The target was an ankyrin repeat domain-containing protein from Nocardiaceae, possibly just one domain of it. Its site was a mostly helical, strongly acidic surface, and the binder was an antibody Fv.

Target sequence: MTEPTPSDLTALRARAAGGDQDAIDELVEQGTVDDLRSLAAAGNSDAVDMLVERAGEREDRDELQRLAAGGSQDAADILEELDG

Starting Fv: VH: QVQLVQSGAEVKKPGASVKVSCKASGYNLNDEVIHWVRQAPGQRLEWMGDIDFPNGIAGYNQKFKGRVTITRDTSASTAYMELSSLRSEDTAVYYCARSRDFAMPSWGQGTLVTVSS VL: DIVMTQSPLSLPVTPGEPASISCRSRQSLLGRNGKTYLAWYLQKPGQSPQLLIYKVSNRASGVPDRFSGSGSGTDFTLKISRVEAEDVGVYYCFQRRLRSKTFGGGTKLEIK

Here is the predicted structure of the unmutated complex.
Amino acid sequence: MTEPTPSDLTALRARAAGGDQDAIDELVEQGTVDDLRSLAAAGNSDAVDMLVERAGEREDRDELQRLAAGGSQDAADILEELDG
Amino acid sequence: QVQLVQSGAEVKKPGASVKVSCKASGYNLNDEVIHWVRQAPGQRLEWMGDIDFPNGIAGYNQKFKGRVTITRDTSASTAYMELSSLRSEDTAVYYCARSRDFAMPSWGQGTLVTVSS
Amino acid sequence: DIVMTQSPLSLPVTPGEPASISCRSRQSLLGRNGKTYLAWYLQKPGQSPQLLIYKVSNRASGVPDRFSGSGSGTDFTLKISRVEAEDVGVYYCFQRRLRSKTFGGGTKLEIK
Repeated sequence: MTEPTPSDLTALRARAAGGDQDAIDELVEQGTVDDLRSLAAAGNSDAVDMLVERAGEREDRDELQRLAAGGSQDAADILEELDG
Repeated sequence: QVQLVQSGAEVKKPGASVKVSCKASGYNLNDEVIHWVRQAPGQRLEWMGDIDFPNGIAGYNQKFKGRVTITRDTSASTAYMELSSLRSEDTAVYYCARSRDFAMPSWGQGTLVTVSS
Repeated sequence: DIVMTQSPLSLPVTPGEPASISCRSRQSLLGRNGKTYLAWYLQKPGQSPQLLIYKVSNRASGVPDRFSGSGSGTDFTLKISRVEAEDVGVYYCFQRRLRSKTFGGGTKLEIK
């Protein structure tokens, strides 16, 4: 996987803001944590799932706890495995 | 695109310490985990530990039992791995690698550390 | 730590023929989240490892489609549909189940 450039993400954000679903899907895969949080706040469940994966990869217990409190069973499962 | 450049080869005596650096160029490490992996001559790759670059929290392979310390300098976009109480079996190439998708798509060029009396 | 065992240790292959490399874990790699973080790397002579496959079956950027990964639980396979000379090197599987992060012992692929 090639890391996206800032201008690549800028183009995806512009298209996503216009409602382009392909761009939204790509932004979920390649966007920053802030991009994912914005999409999650807008109700995108794929963005929530990706936030959970990123928090798991970083072993970020605080973020996993927040995501679990927000209803993510995946985050709760990861957090339980990290603790045990 | 992302390039991890490691410090140069080192020769050390048993009992000494070594500190290897790993600098990201052309990219900042704000959302990154950096892994450290070593490879003794003719042996498999061995995971040593990692560091969550934003918060500075490190995790370690228990095999090294407090001999390894992983740190970072956010302003320099650089991670460090220090291995203390060196033994001859610590002779290896030491790699840094960035984490993505629970794998390591980008690796430094490696740093040979030779421990000999 | 979850022990990873690869077979074969050495794999001589005629160019153009398929190759298959096995990786087994002592414990299931299936996480409570239903996900499995199993990767494959190629280390060509004198080089740093390079990522081939992540999350069991996803090809990394720039990796030819002749490489494929499969498996679940404790048994995983890397397949090369038609081996080329540039594929020589040592192949490693790598698992990341939470805090455990271990490599397999490696499989050396050679042209015979």

Every structure and effect on binding here came from a computer model's assessment of the interface, not from measurement. Numbering is sequential along each chain. Binder residues carry VH or VL, and all others belong to the target.

## Mutant 1: VH P54->A + VH F102->R + VL K101->L

VH P54 in CDR-H2 grazed R58, and VL K101 in CDR-L3 formed a salt bridge with E59. VH F102 in CDR-H3 lay against E53, G56 and E57, its backbone hydrogen-bonded to E57. The binder ended up with worse predicted binding and could not be placed reliably. Losing the aromatic ring may have mattered, but the three changes could not be separated.

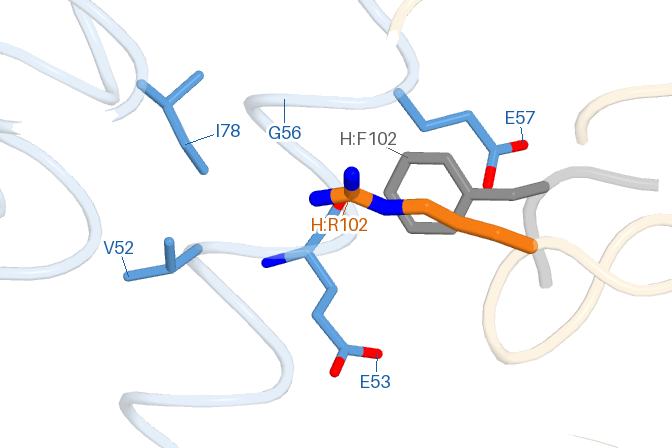
VH F102->R near E53, G56 and E57, with the old side chain gray, the new one orange and target residues blue. Throughout, dashed lines are the polar contacts of just the one model drawn; the discussion ignores those that don't recur across predictions.

## Mutant 2: VH R98->Y

VH R98 in CDR-H3 made a salt bridge with E3. Following the change, the complex was predicted to be less stable. No dependable binding mode emerged, perhaps because neutral tyrosine could not replace the charge pair.

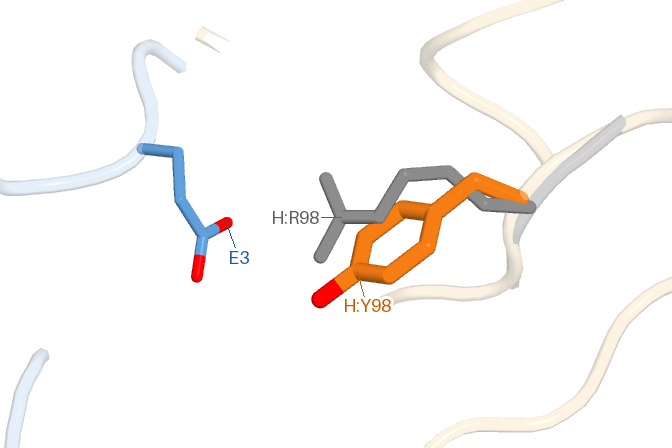
VH R98->Y beside E3, with the mutant overlaid on the parent's pose.

## Mutant 3: VH Y27->N

VH Y27 in CDR-H1 rested against E3. Relative to the parent sequence, asparagine made the Fv a poorer predicted binder, with an uncertain placement. A short polar side chain may have lacked the nonpolar bulk to support this loop.

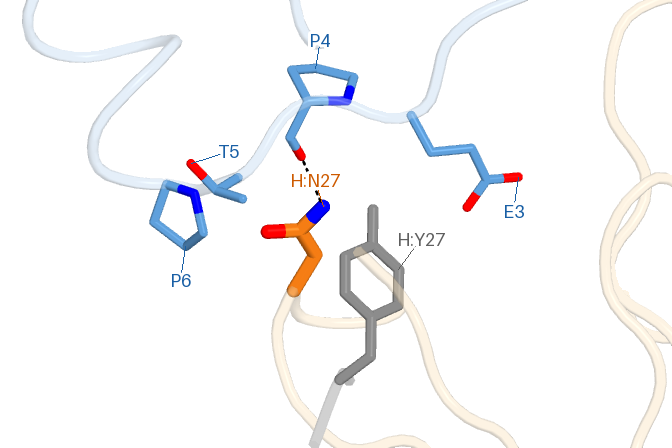
VH Y27->N with E3, P4, T5 and P6.

## Mutant 4: VH D52->Y

VH D52 in CDR-H2 sat against R58 and formed a salt bridge with it. Tyrosine seemed to disfavor complex formation in the model, and no trustworthy contacts could be read. A bulky neutral ring was probably a poor substitute for the acid facing that arginine.

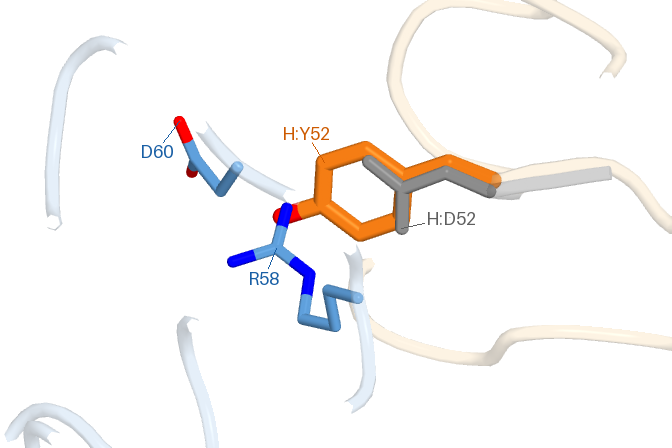
VH D52->Y near R58 and D60, with the mutant overlaid on the parent's pose.

## Mutant 5: VH D52->H + VL R99->W

VH D52 paired with R58, while VL R99 in CDR-L3 touched L82, hydrogen-bonded to its backbone and lay near the similarly charged R61. Predicted binding ended up about the same, and the parent sequence was kept.

However, the Fv docked differently, with VH H52 against R15, G18 and D20, and VL W99 against P4, D8 and L12. The tie therefore said little about histidine at the original site.

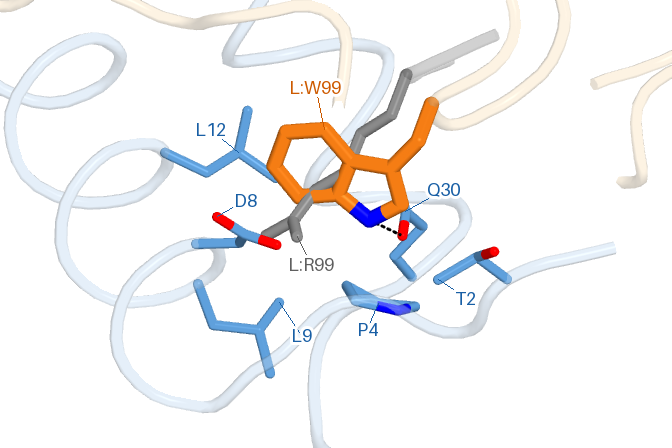
VL R99->W near P4, D8 and L12, with the parent overlaid on the new pose.

## Mutant 6: VL R32->T

VL R32 in CDR-L1 contacted D77, E80 and E81, with a salt bridge to E80 and a backbone hydrogen bond to E81. After the change, the modelled complex was about equally stable, so arginine stayed. Threonine kept the D77 and E81 contacts and bonded to the D77 backbone, which may have offset the lost salt bridge.

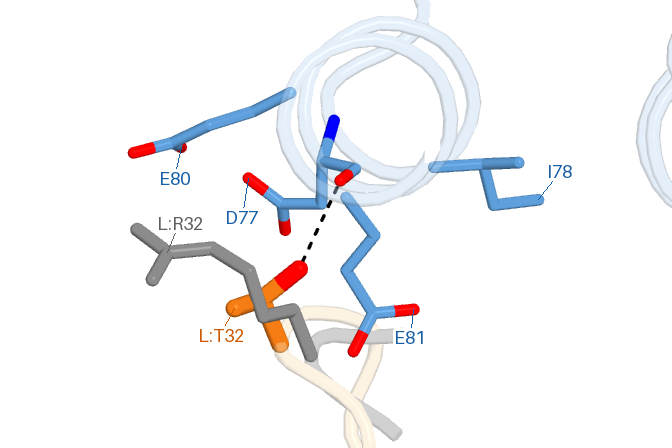
VL R32->T with D77, I78, E80 and E81.

## Mutant 7: VL N33->S

VL N33 in CDR-L1 leaned on I78. Serine made the Fv a poorer binder in the prediction and left its position unresolved. The shorter side chain may not have reached I78.

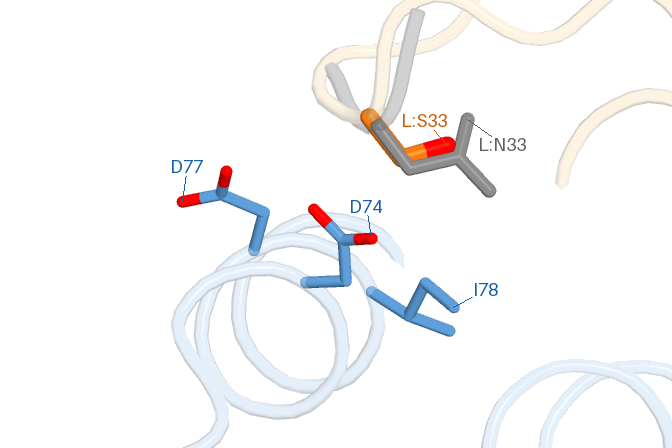
VL N33->S with D74, D77 and I78.

## Mutant 8: VH Y27->L

This change replaced the ring resting on E3 with an aliphatic side chain. It seemed to leave predicted complex formation unaffected and was not adopted. Leucine made no consistent target contact. Set beside the asparagine result, this suggested that nonpolar bulk mattered more here than touching E3.

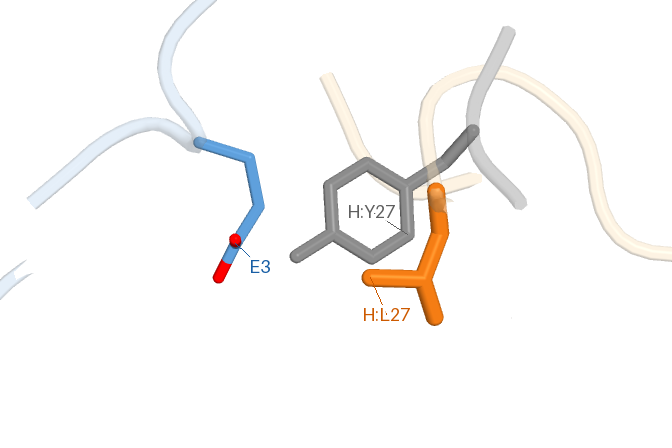
VH Y27->L and E3, with the parent overlaid on the new pose.

## Mutant 9: VH V33->G

VH V33 in CDR-H1 pressed against R58. With glycine, the Fv was expected to bind worse and had no well-defined placement. Removing the side chain likely cost that packing and may have loosened the loop.

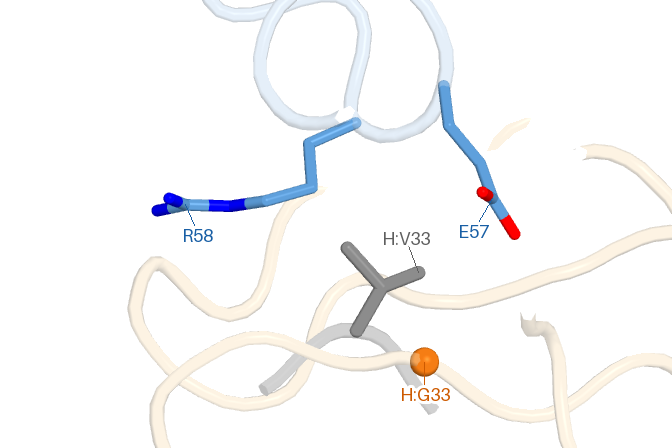
VH V33->G with E57 and R58.

## Mutant 10: VH D31->Y + VL K35->N

VH D31 in CDR-H1 touched target V33, and VL K35 in CDR-L1 formed a salt bridge with E53. Following both changes, the complex was computed to be less stable, and its geometry was uncertain. Either crowding by tyrosine or loss of the lysine's charge could have contributed.

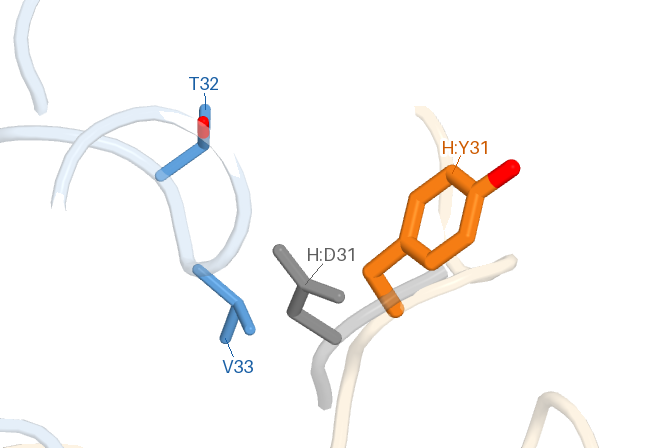
VH D31->Y near target T32 and V33, with the mutant overlaid on the parent's pose.

## Mutant 11: VH F102->Y

VH F102 covered E53, G56 and E57. Adding a hydroxyl made the Fv a better predicted binder, and this mutant became the parent sequence.

Tyrosine preserved the packing and the backbone bond to E57, and added hydrogen bonds to the backbones of E53 and E57. VL Y37 also gained a hydrogen bond to E53. Glycine leaves the neighboring main chain accessible, so the patch around G56 probably suited a flat ring with a polar tip.

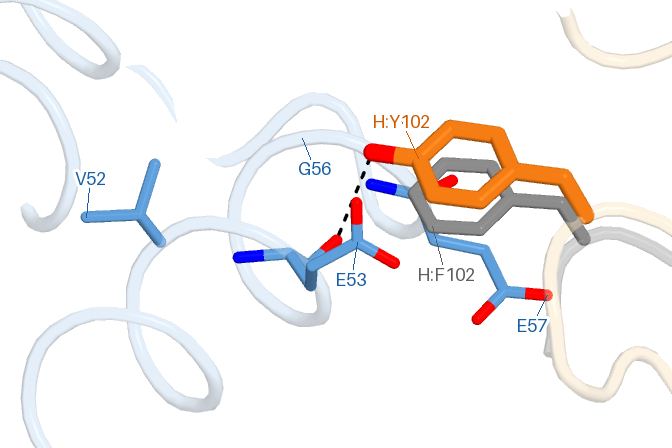
VH F102->Y with V52, E53, G56 and E57.

## Mutant 12: VH D101->H + VH Y102->T + VL R32->Y

VH D101 in CDR-H3 bonded to E57 through its backbone, VH Y102 covered the G56 patch, and VL R32 engaged D77, E80 and E81. Together, the changes appeared to disfavor the modelled complex and were dropped.

The Fv shifted. VH H101 met E29 and M50, VH T102 had no lasting contact, and VL Y32 touched only D77. The salt bridges from VH R100 to E3 and VL K35 to E53 disappeared. Losing the VH Y102 ring was a plausible cause, though it was not isolated.

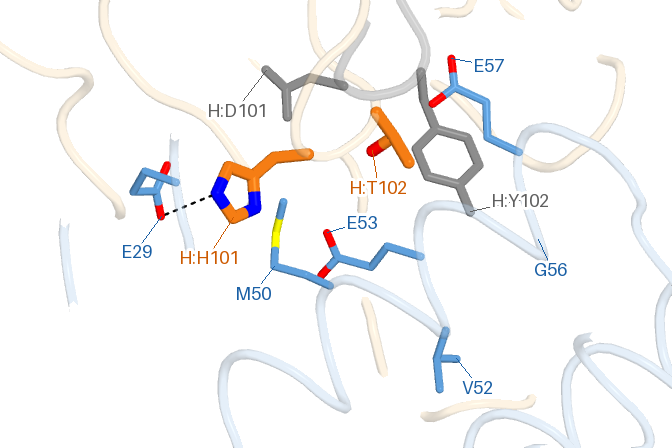
VH Y102->T + VH D101->H with E29, M50, E53, G56 and E57.

## Mutant 13: VH D101->H

Here VH D101, whose backbone bonded to E57, was replaced alone. The binder ended up weaker in the prediction, without a reliable docking arrangement. The old contact did not explain this, since histidine has the same backbone.

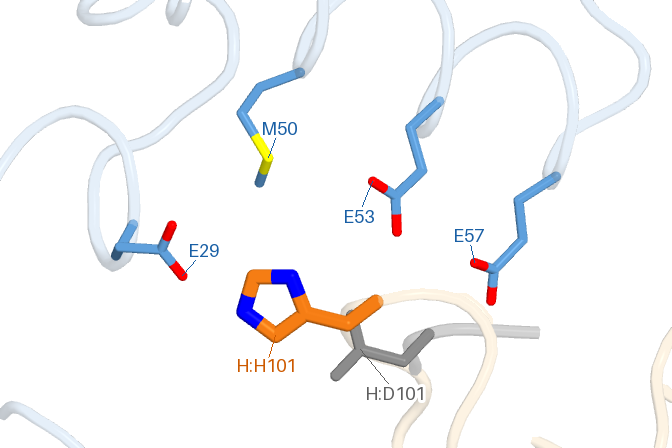
VH D101->H with E29, M50, E53 and E57.

## Mutant 14: VH D101->H + VL R96->G + VL L98->R

The same histidine came with two CDR-L3 changes. VL R96 had bonded to the E57 backbone and paired with E59, while VL L98 lay against E81. Following these changes, the complex was predicted to be more stable, and all three entered the parent sequence.

In a shifted pose, VH H101 hydrogen-bonded to E29 and E53, nestled against M50 and E53, and kept the backbone bond to E57. VL G96 made no persistent contact, and VL R98 only brushed E81. VH S106 picked up E3, while VH R100 lost its bonds to E3 and E57, and VH Y102 its bond to the E53 backbone. Since histidine alone had hurt, the VL changes may have let the Fv settle where the ring became useful.

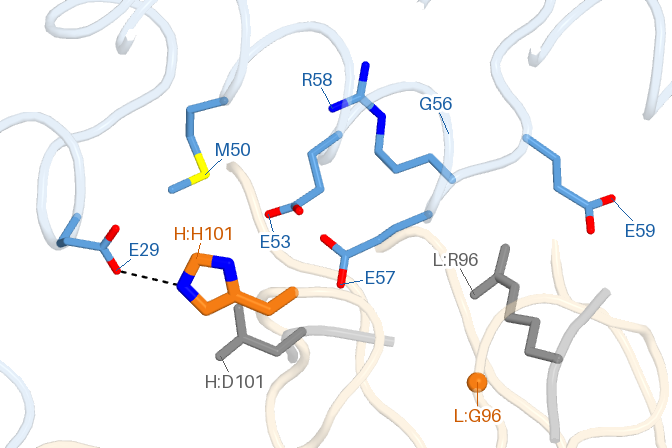
VH D101->H + VL R96->G with E29, M50, E53, E57 and E59.

## Mutant 15: VH R100->N

VH R100 in CDR-H3 now sat near R54, an apparent charge repulsion. Relative to the parent sequence, asparagine gave a poorer predicted binder. It found no regular partner, and the Fv moved. VH D52 lost R58 to VH D50, VH S99 lost its bond to E57, and VH D31 and VH D50 approached the acids D34 and E57, respectively. Arginine may have helped position the Fv on this negatively charged target despite its positive neighbor.

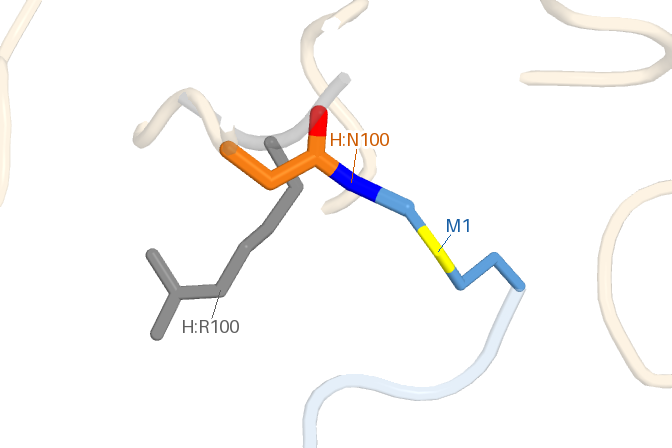
VH R100->N and M1, with the parent overlaid on the new pose.

## Mutant 16: VH D31->Y

By now VH D31 touched target V33, hydrogen-bonded to that residue's backbone, and used its own backbone to bond to R54. Tyrosine seemed to work against complex formation in the model and was not kept. Only the packing on target V33 survived, while VH H101 lost M50 and VH S106 lost E3. As in mutant 10, the ring may have been too large for this spot.

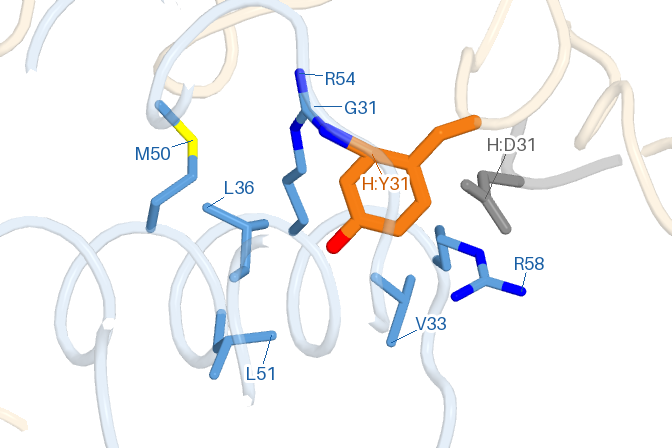
VH D31->Y with target V33, M50 and R54.

## Mutant 17: VH Y27->R + VL G31->R

VH Y27 no longer had a consistent target contact, and VL G31 in CDR-L1 just skimmed E81. With both arginines, the binder ended up with better predicted binding, and the pair was kept.

VH R27 lay against L9 and hydrogen-bonded to the Q30 backbone. VL R31 still only skimmed E81, and VH S106 let go of E3. Arginine at VH 27 plausibly supplied both a nonpolar stem and a far-reaching donor, and the added positive charge may have suited the acidic target. Neither change was tested alone.

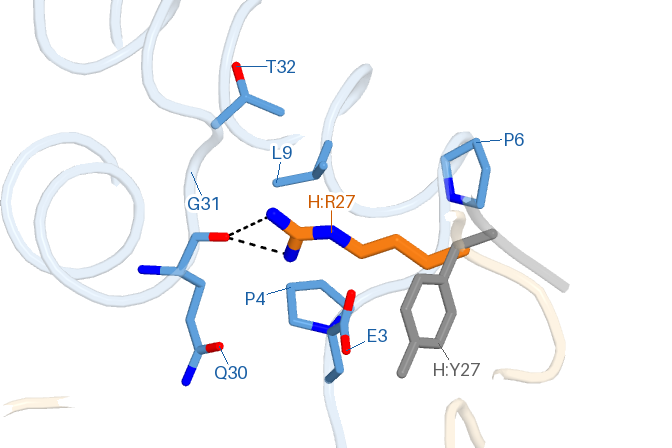
VH Y27->R with E3, P6, L9 and Q30.

## What the target wanted

The best design was mutant 17, carrying VH Y27->R + VH D101->H + VH F102->Y + VL G31->R + VL R96->G + VL L98->R. It was predicted to bind far better than the starting Fv, with moderate confidence in the interface.

Final Fv: VH: QVQLVQSGAEVKKPGASVKVSCKASGRNLNDEVIHWVRQAPGQRLEWMGDIDFPNGIAGYNQKFKGRVTITRDTSASTAYMELSSLRSEDTAVYYCARSRHYAMPSWGQGTLVTVSS VL: DIVMTQSPLSLPVTPGEPASISCRSRQSLLRRNGKTYLAWYLQKPGQSPQLLIYKVSNRASGVPDRFSGSGSGTDFTLKISRVEAEDVGVYYCFQGRRRSKTFGGGTKLEIK

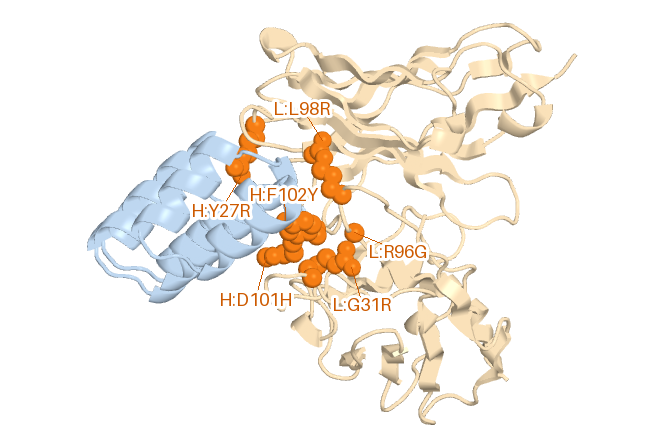
The final complex, with the target pale blue, the binder pale orange and side chains that differ from the start as orange spheres.

The predictions favored an interface centered on CDR-H3, with tyrosine at VH 102 over E53, G56 and E57, and VH S99 bonding to E57. Histidine at VH 101 reached E29, M50 and E53, but was favored only alongside VL R96->G + VL L98->R. The target's arginines were best met by small acids, VH D31 at R54 and VH D52 at R58, with VH V33 adding packing. Its acids faced basic side chains: VL R32 at E80, VL K35 at D74, VL K55 at E53 and VL R98 at E59, although threonine was tolerated at VL 32. VL N33 fitted between D74 and I78, and VH 27 seemed to need a sizable side chain.

The predictions argued against tyrosine at VH 31, 52 or 98, shrinking VH V33 or VL N33, and asparagine at VH 27 or 100. Both combinations that removed the ring at VH 102 also fared worse, so the modelling favored keeping that position aromatic.